Client: My target is coenzyme PQQ synthesis protein D (PqqD): MSFQRLMTSSTKRFKQHHHAVCTELDGEVALFQSKTCDYLVLNETGSAIWKVLKAQPTLPEICKHLQDEYEVAPDECKLSVEAWLEAALEKNVIVVVDD

My starting nanobody is: EVQLVESGGGLVQAGDSLRLSCTASGRTSSIFLAAWFRQAPGKEREFVSVIAWRGGATDYADSVRGRFSISADSAKNTVYLQMNSLKPEDTAVYYCAVVLRSSDGEYRLGSDDAHWGQGTQVTVSS

A model of the two together, with the target as the first chain:
């Protein structure tokens, strides 16, 4: 399934990869994927998304959370979350929840 | 700049335990993660275990899960690997590595962004 088809399906849920070790230093959050040894540093928005993933949300649920916490337009929020999810899937730090 | 010194390796019998230490010096306040890797003769270096320098989250390779335990004492700038129920297959040079805060967004341990120790030999006889 292509990323575009995955993102147009508002029913897909996302979760943290169990091999993605998370750490924080001076406001920077880093993820280490222990299977690939890849490393990803998250900014404030990425850290907020990462924390919401514990609830295994859909894309609309992620956007709702961010709009409740930040002043962001719905279209801008959706685009930013989609970009973040695409990058995180590519780095194997998150996964799609099986139905 | 960080320097790493591993110690605690040796020759042991199958079923024995051994504790490795890795002490960091230099700019240790920048350490995000510490990890153990190992390399057996004729094989590629493989991941063993990782620990978040703060917060203490850990992960392990499947081959050592339940037998090995990683820990850190950030006050002593030291990471440990407790190795229990050792098998001949665990024979390798064990390396510690750290990932520093000022790294670019994405990279792998074992590249220019990681600092490695010189290694300590663990030999497990049957």
């Amino acid at each position: 399934m292509s990323f575009q088809r995955l993102m147009t399906s508002s029913t897909k849920r996302f979760k943290q990869h169990h091999h993605a070790v998370c750490t924080e230093l001076d406001g920077e959050v880093a993820l280490f994927q222990s299977k690939t040894c890849d490393y990803l540093v998250l900014n404030e928005t990425g850290s907020a998304i990462w924390k919401v993933l514990k609830a295994q949300p859909t894309l609309p649920e992620i956007c709702k959370h961010l709009q409740d916490e930040y002043e962001v337009a719905p279209d801008e929020c959706k685009l930013s979350v989609e970009a973040w999810l695409e990058a995180a899937l590519e780095k194997n730090v998150i996964v799609v929840v099986d139905d | 700049e960080v320097q790493l010194v591993e110690s605690g390796g040796g020759l042991v019998q199958a079923g024995d335990s051994l504790r490795l230490s890795c002490t960091a010096s230099g700019r240790t306040s920048s350490i995000f993660l510490a990890a153990w890797f190992r390399q057996a003769p004729g094989k590629e270096r493989e991941f063993v275990s990782v620990i978040a320098w703060r917060g203490g989250a850990t992960d392990y390779a499947d081959s050592v899960r339940g037998r090995f335990s990683i820990s850190a004492d950030s006050a002593k700038n030291t990471v440990y690997l407790q190795m229990n129920s050792l098998k001949p297959e665990d024979t390798a040079v064990y390396y510690c590595a750290v990932v520093l805060r000022s790294s670019d967004g994405e990279y792998r341990l074992g590249s220019d962004d990681a600092h490695w120790g010189q290694g300590t030999q663990v030999t497990v006889s049957s």

Where is the site?

Consultant: Mostly on target strands and adjoining loops from His19 to Asn43, plus helical Lys91. Numbering is sequential along each chain, not by an antibody scheme. The structures and binding effects, however plausible, are computed rather than measured.

Client: Does p.Leu109Phe make the binder less sticky?

Consultant: No, it is predicted to be about equally sticky. Neither this CDR3 mutant nor the start has a reliable pose, so contacts explain nothing. The start remains our reference, the best design so far.

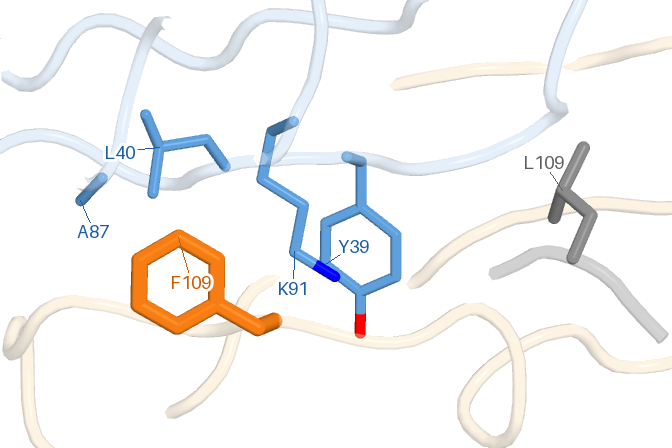
Binder p.Leu109Phe near target Tyr39 and Lys91, with the old side chain overlaid in gray, the new in orange and target residues in blue. Only one of the repeated predictions is pictured each time, with dashes for its possible hydrogen bonds; only those that persist from model to model count as bonds in the text.

Client: Suppose p.Val50Arg is introduced in CDR2. What happens?

Consultant: Binding would probably weaken. The pose stays uncertain, leaving the cause unclear, and Val50 stays.

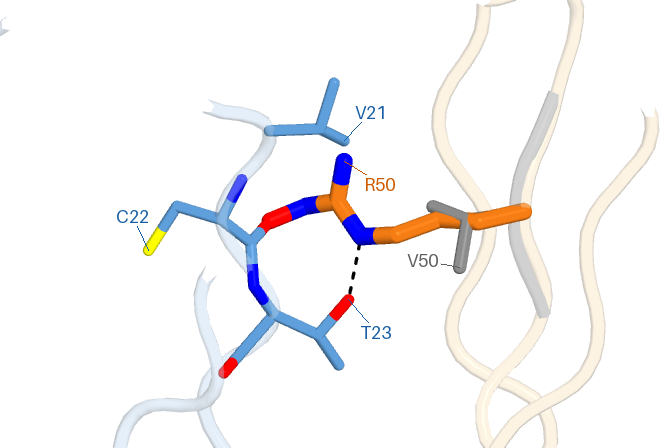
Overlay of p.Val50Arg near target Val21, Cys22 and Thr23.

Client: What's the outcome of p.Ser102Arg with p.Asp104Ser?

Consultant: A large predicted improvement, making this the reference. A credible pose appears, with CDR3's Arg102 against target Tyr39 and Ser104 against target Asn43. Arginine can lie along an aromatic ring, and shedding negative charge may suit this acidic site, but neither replacement can be credited alone.

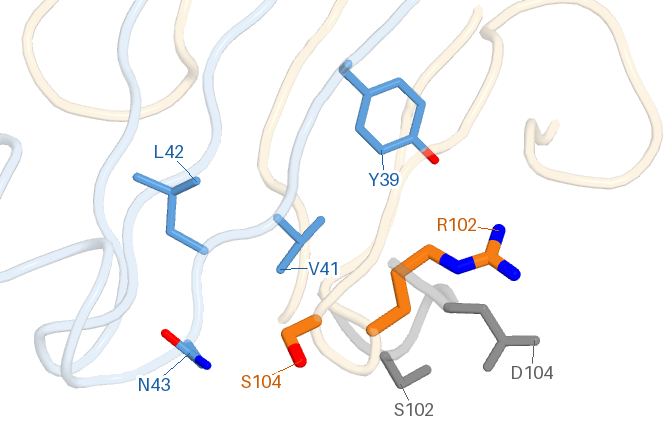
Overlay of p.Ser102Arg and p.Asp104Ser near target Tyr39 and Asn43.

Client: Would p.Asp59Glu with p.Arg108Gly tighten or loosen the grip?

Consultant: Loosen it greatly, the predictions say. In the reference, CDR2's Asp59 hydrogen-bonds to target Ser34, and CDR3's Arg108 forms a salt bridge with target Asp38. The mutant has no dependable pose. The longer acid, the flexible glycine or both could be responsible.

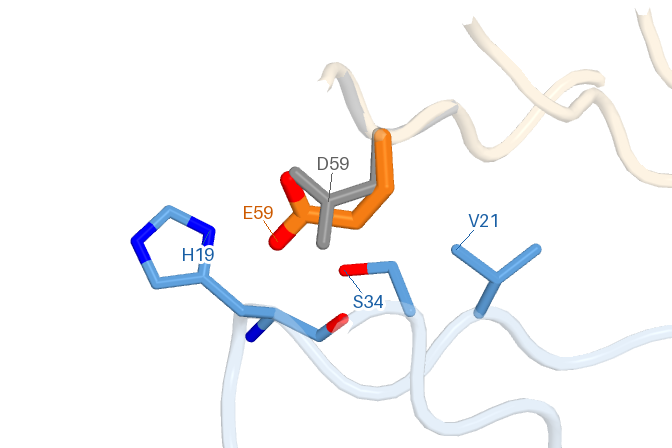
Overlay of p.Asp59Glu near target His19, Val21 and Ser34.

Client: With p.Arg54Tyr, is the binder less sticky?

Consultant: No, it is predicted to be stickier, and becomes the reference. Both CDR2 residues rest on target Leu25, but Tyr54's backbone also hydrogen-bonds to target Thr23. That may outweigh the loss of binder Arg101's salt bridge to target Asp26.

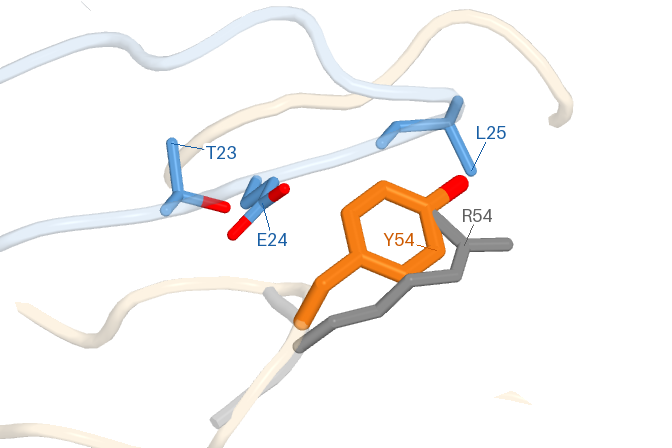
Binder p.Arg54Tyr near target Thr23, Glu24 and Leu25.

Client: Suppose CDR3 carries p.Arg101Ser. What happens?

Consultant: Binding would probably weaken. Arg101 lies against target Leu25 and pairs with target Glu28, while serine hardly reaches either. Length and positive charge both seem useful here.

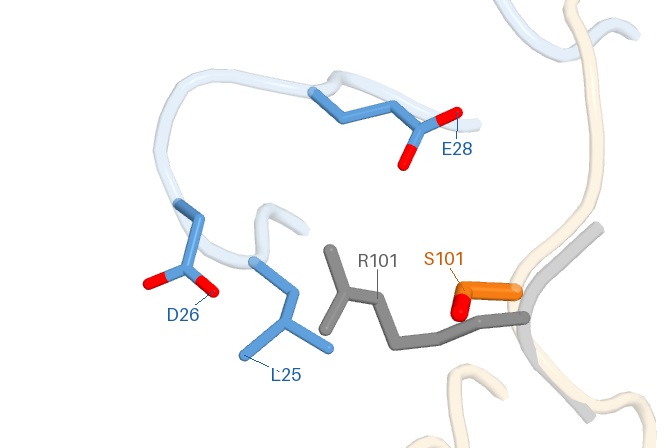
Binder p.Arg101Ser near target Leu25, Asp26 and Glu28.

Client: What's the outcome of p.Ala52Ser with p.Glu106Asp?

Consultant: A predicted reduction in binding. Ser52 keeps alanine's contact with target Thr23 and adds hydrogen bonds to it and to target Cys22's backbone, but binder Tyr54 loses its bond. In CDR3, the shorter Asp106 still touches target Leu40 and Lys91 but lacks glutamate's salt bridge to that lysine. Either loss could matter.

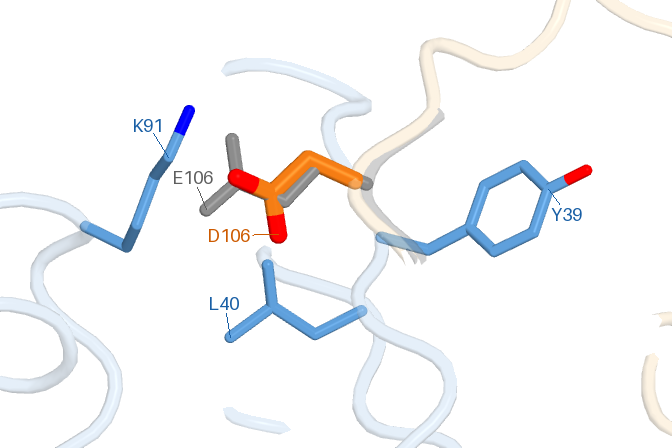
Binder p.Glu106Asp near target Tyr39, Leu40 and Lys91.

Client: Would p.Tyr107His tighten or loosen the grip?

Consultant: It is expected to loosen it. Both CDR3 residues pair backbones with target Tyr39 and touch it and target Val41, and binder Arg101 even regains target Asp26. The contacts don't explain the decline; perhaps tyrosine's larger ring covers this patch better.

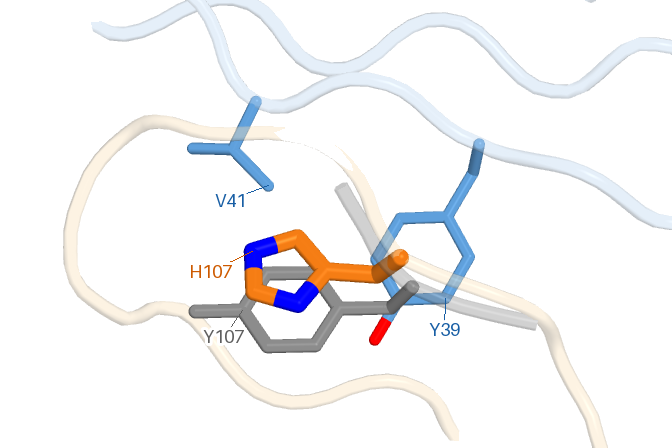
Binder p.Tyr107His near target Tyr39 and Val41.

Client: Do p.Arg102Tyr and p.Ser104Leu together make it less sticky?

Consultant: Yes, as modelled. Tyr102 loses arginine's hold on target Tyr39, and Leu104 only grazes target Val41 through Asn43, where serine sits against Asn43. More hydrophobic side chains bring no better packing in this pair.

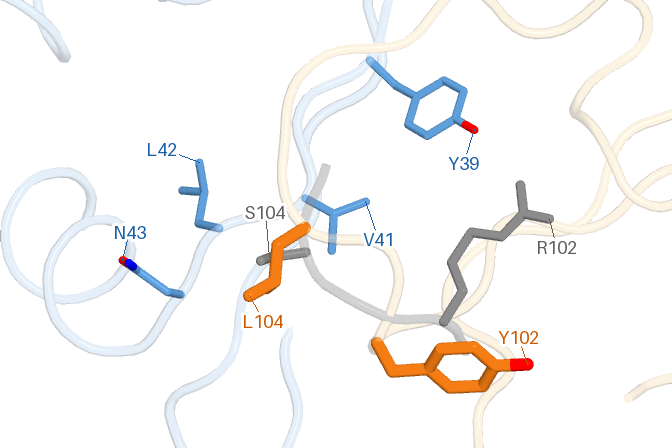
Binder p.Arg102Tyr and p.Ser104Leu near target Tyr39, Val41 and Asn43.

Client: Suppose p.Leu33Asp goes into CDR1. What happens?

Consultant: Binding would probably weaken. Leucine touches target Thr23 and Phe32; aspartate hydrogen-bonds to the threonine but leaves the ring. Binder Phe47 also loses target Cys37, and binder Tyr54 its backbone bond. A charge seems ill-suited to this largely nonpolar spot.

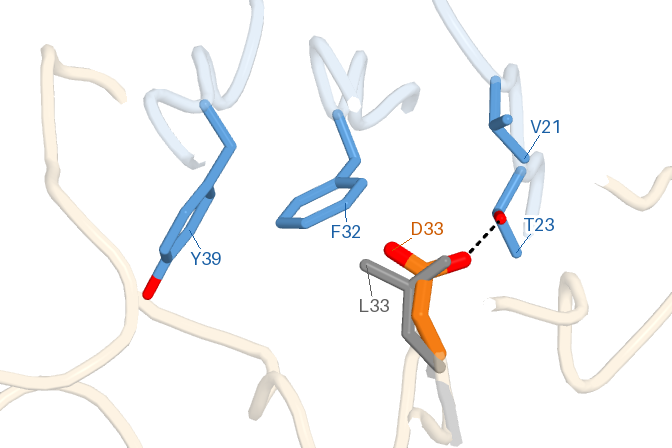
Binder p.Leu33Asp near target Val21, Thr23 and Phe32.

Client: What's the outcome of p.Phe32Ile with p.Arg101Lys?

Consultant: No meaningful predicted shift, so the reference stands. CDR1's Ile32 keeps the backbone bond to target Thr23 while trading target Glu28 and Ala30 for Leu25. Lys101 still touches target Leu25 and bridges to target Asp26 instead of Glu28. Preserving each position's chemistry may be enough.

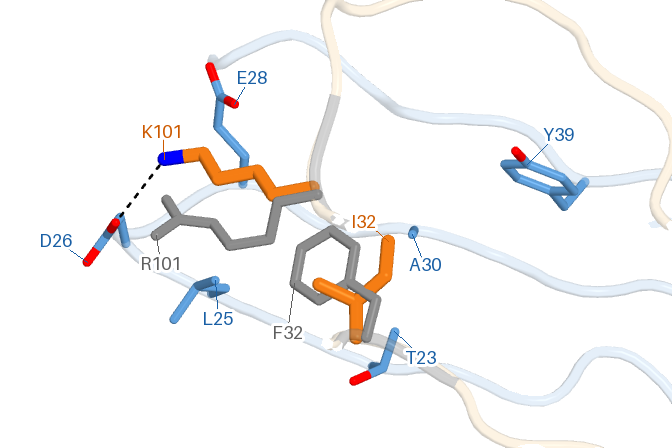
Binder p.Phe32Ile and p.Arg101Lys near target Thr23, Leu25, Asp26 and Glu28.

Client: Would p.Val50Ile with p.Ser104Gly tighten or loosen the grip?

Consultant: Loosen it, by prediction. Ile50 touches target Val21 and Phe32 just as valine does, while Gly104 gives up target Asn43 and merely brushes target Val41. That lost contact is a possible cause, but so is isoleucine's extra bulk.

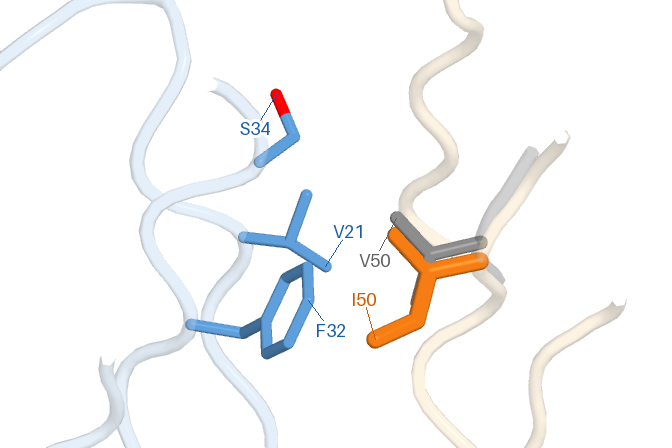
Binder p.Val50Ile near target Val21, Phe32 and Ser34.

Client: With p.Gly105Leu and p.Tyr107Lys, is it less sticky?

Consultant: Yes, it is computed to be less sticky. Gly105 and Tyr107 pair backbones with target Val41 and Tyr39, like a neighboring strand. The mutant loses both pairings, along with binder Leu109's backbone bond to target Cys37 and binder Ser104's contact with target Asn43. The stretch seems to peel away, although binder Phe32 picks up target Glu24.

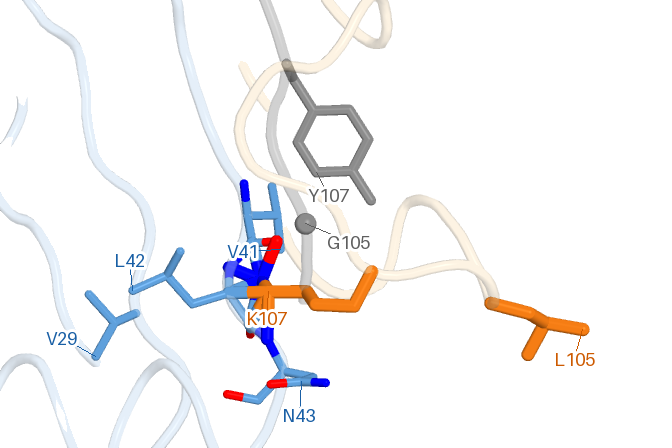
Overlay of p.Gly105Leu and p.Tyr107Lys near target Val41, Leu42 and Asn43.

Client: Suppose p.Ala52His is introduced in CDR2. What happens?

Consultant: Binding would probably weaken sharply. Alanine touches only target Thr23; histidine also reaches target Cys22 and bonds to target Val21's backbone. Despite other new contacts, binder Phe32 loses its bond to target Thr23 and its contact with target Glu28, and binder Leu33 leaves that threonine. The ring may be crowding CDR1 aside.

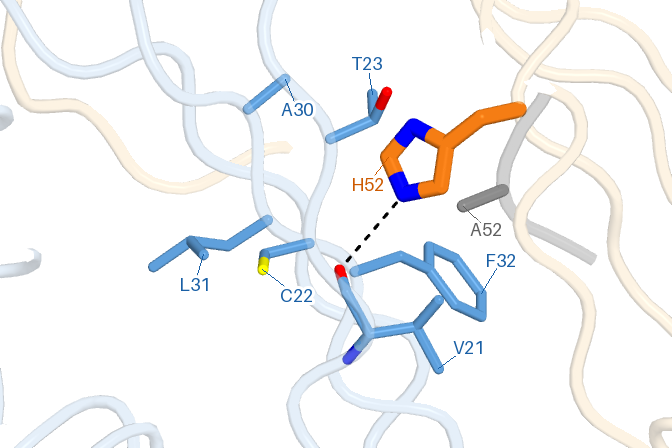
Binder p.Ala52His near target Val21, Cys22 and Thr23.

Client: What's the outcome of p.Leu33Phe?

Consultant: A predicted improvement, and the new reference. Phe33 keeps leucine's contacts with target Thr23 and Phe32 and adds target Val21, Ala30 and Leu31, apparently filling this nonpolar patch better. Binder Arg101 regains target Asp26. Binder Phe32 gains target Val41 but loses target Glu28 and its backbone bond, and binder Glu106 leaves target Leu40.

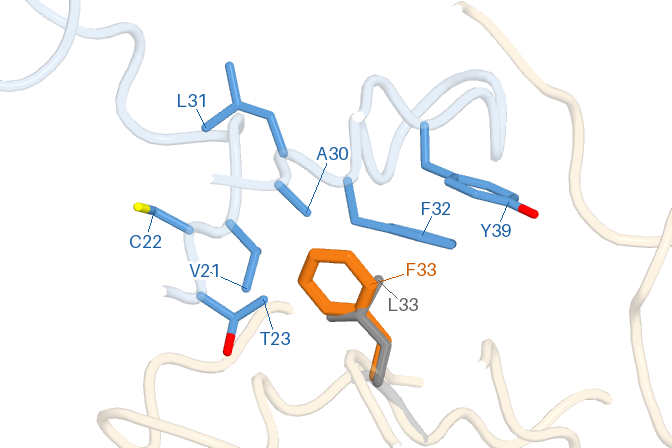
Binder p.Leu33Phe near target Val21, Thr23, Ala30, Leu31 and Phe32.

Client: Would p.Arg108Leu with p.Leu109Ile tighten or loosen the grip?

Consultant: Neither, by prediction, so the reference stands. Both new residues only skim the target. Gone are Arg108's bridge to target Asp38, Leu109's contacts with target Phe32 and Cys37, and binder Arg102's hydrogen bond to target Tyr39. The contacts don't explain why this costs so little.

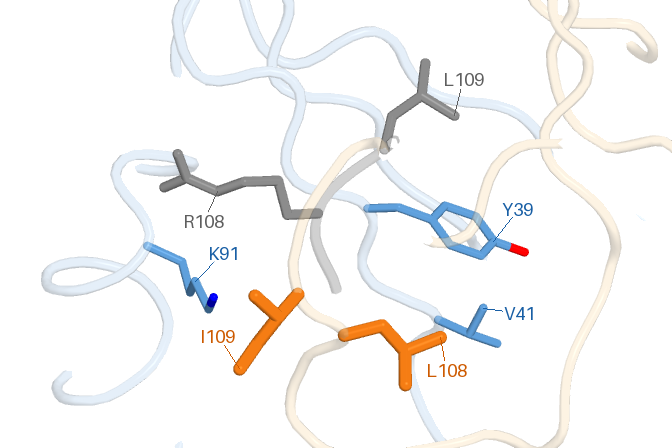
Overlay of p.Arg108Leu and p.Leu109Ile near target Tyr39, Val41 and Lys91.

Client: Does p.Tyr54Ile make it less sticky?

Consultant: No, predicted binding is about equal, and Tyr54 stays. Isoleucine loses contact with target Leu25 but keeps the backbone bond to target Thr23. Arginine lacks that bond, which suggests it matters more than the ring.

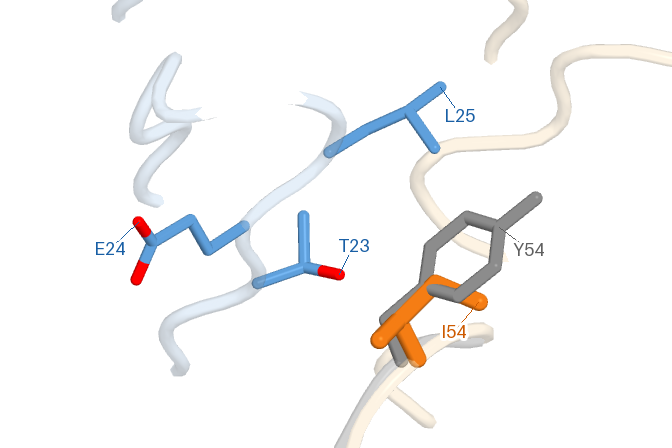
Binder p.Tyr54Ile near target Thr23, Glu24 and Leu25.

Client: Which design is best overall?

Consultant: The one carrying p.Leu33Phe, p.Arg54Tyr, p.Ser102Arg and p.Asp104Ser. It has a confidently modelled interface and is predicted to bind far better than the start: EVQLVESGGGLVQAGDSLRLSCTASGRTSSIFFAAWFRQAPGKEREFVSVIAWYGGATDYADSVRGRFSISADSAKNTVYLQMNSLKPEDTAVYYCAVVLRRSSGEYRLGSDDAHWGQGTQVTVSS

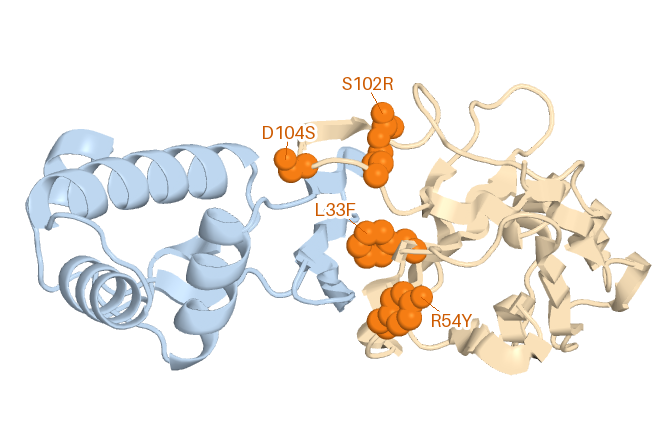
The final complex, with the target pale blue, the binder pale orange and side chains that differ from the start as orange spheres.

Client: So what does this target want from a binder?

Consultant: The predictions favor a CDR3 whose backbone pairs with the target strand around Tyr39 and Val41, using binder Gly105 and Tyr107. Nearby they favor binder Arg102, Ser104 and Glu106, though evidence for those and Gly105 comes only from paired replacements. Binder position 101 suits a long, positive side chain facing target Asp26 and Glu28.

On the binder's other loops, they favor phenylalanine at 33 against the nonpolar patch, a small alanine at 52, and tyrosine or isoleucine at 54, with its backbone bonded to target Thr23. Binder positions 32, 108 and 109 tolerate some change.

They disfavor an acid at 33, arginine at 50, bulk at 52, a short side chain at 101, histidine at 107, and the combination of glutamate at 59 with glycine at 108. New hydrogen bonds do not reliably help when they displace neighboring contacts.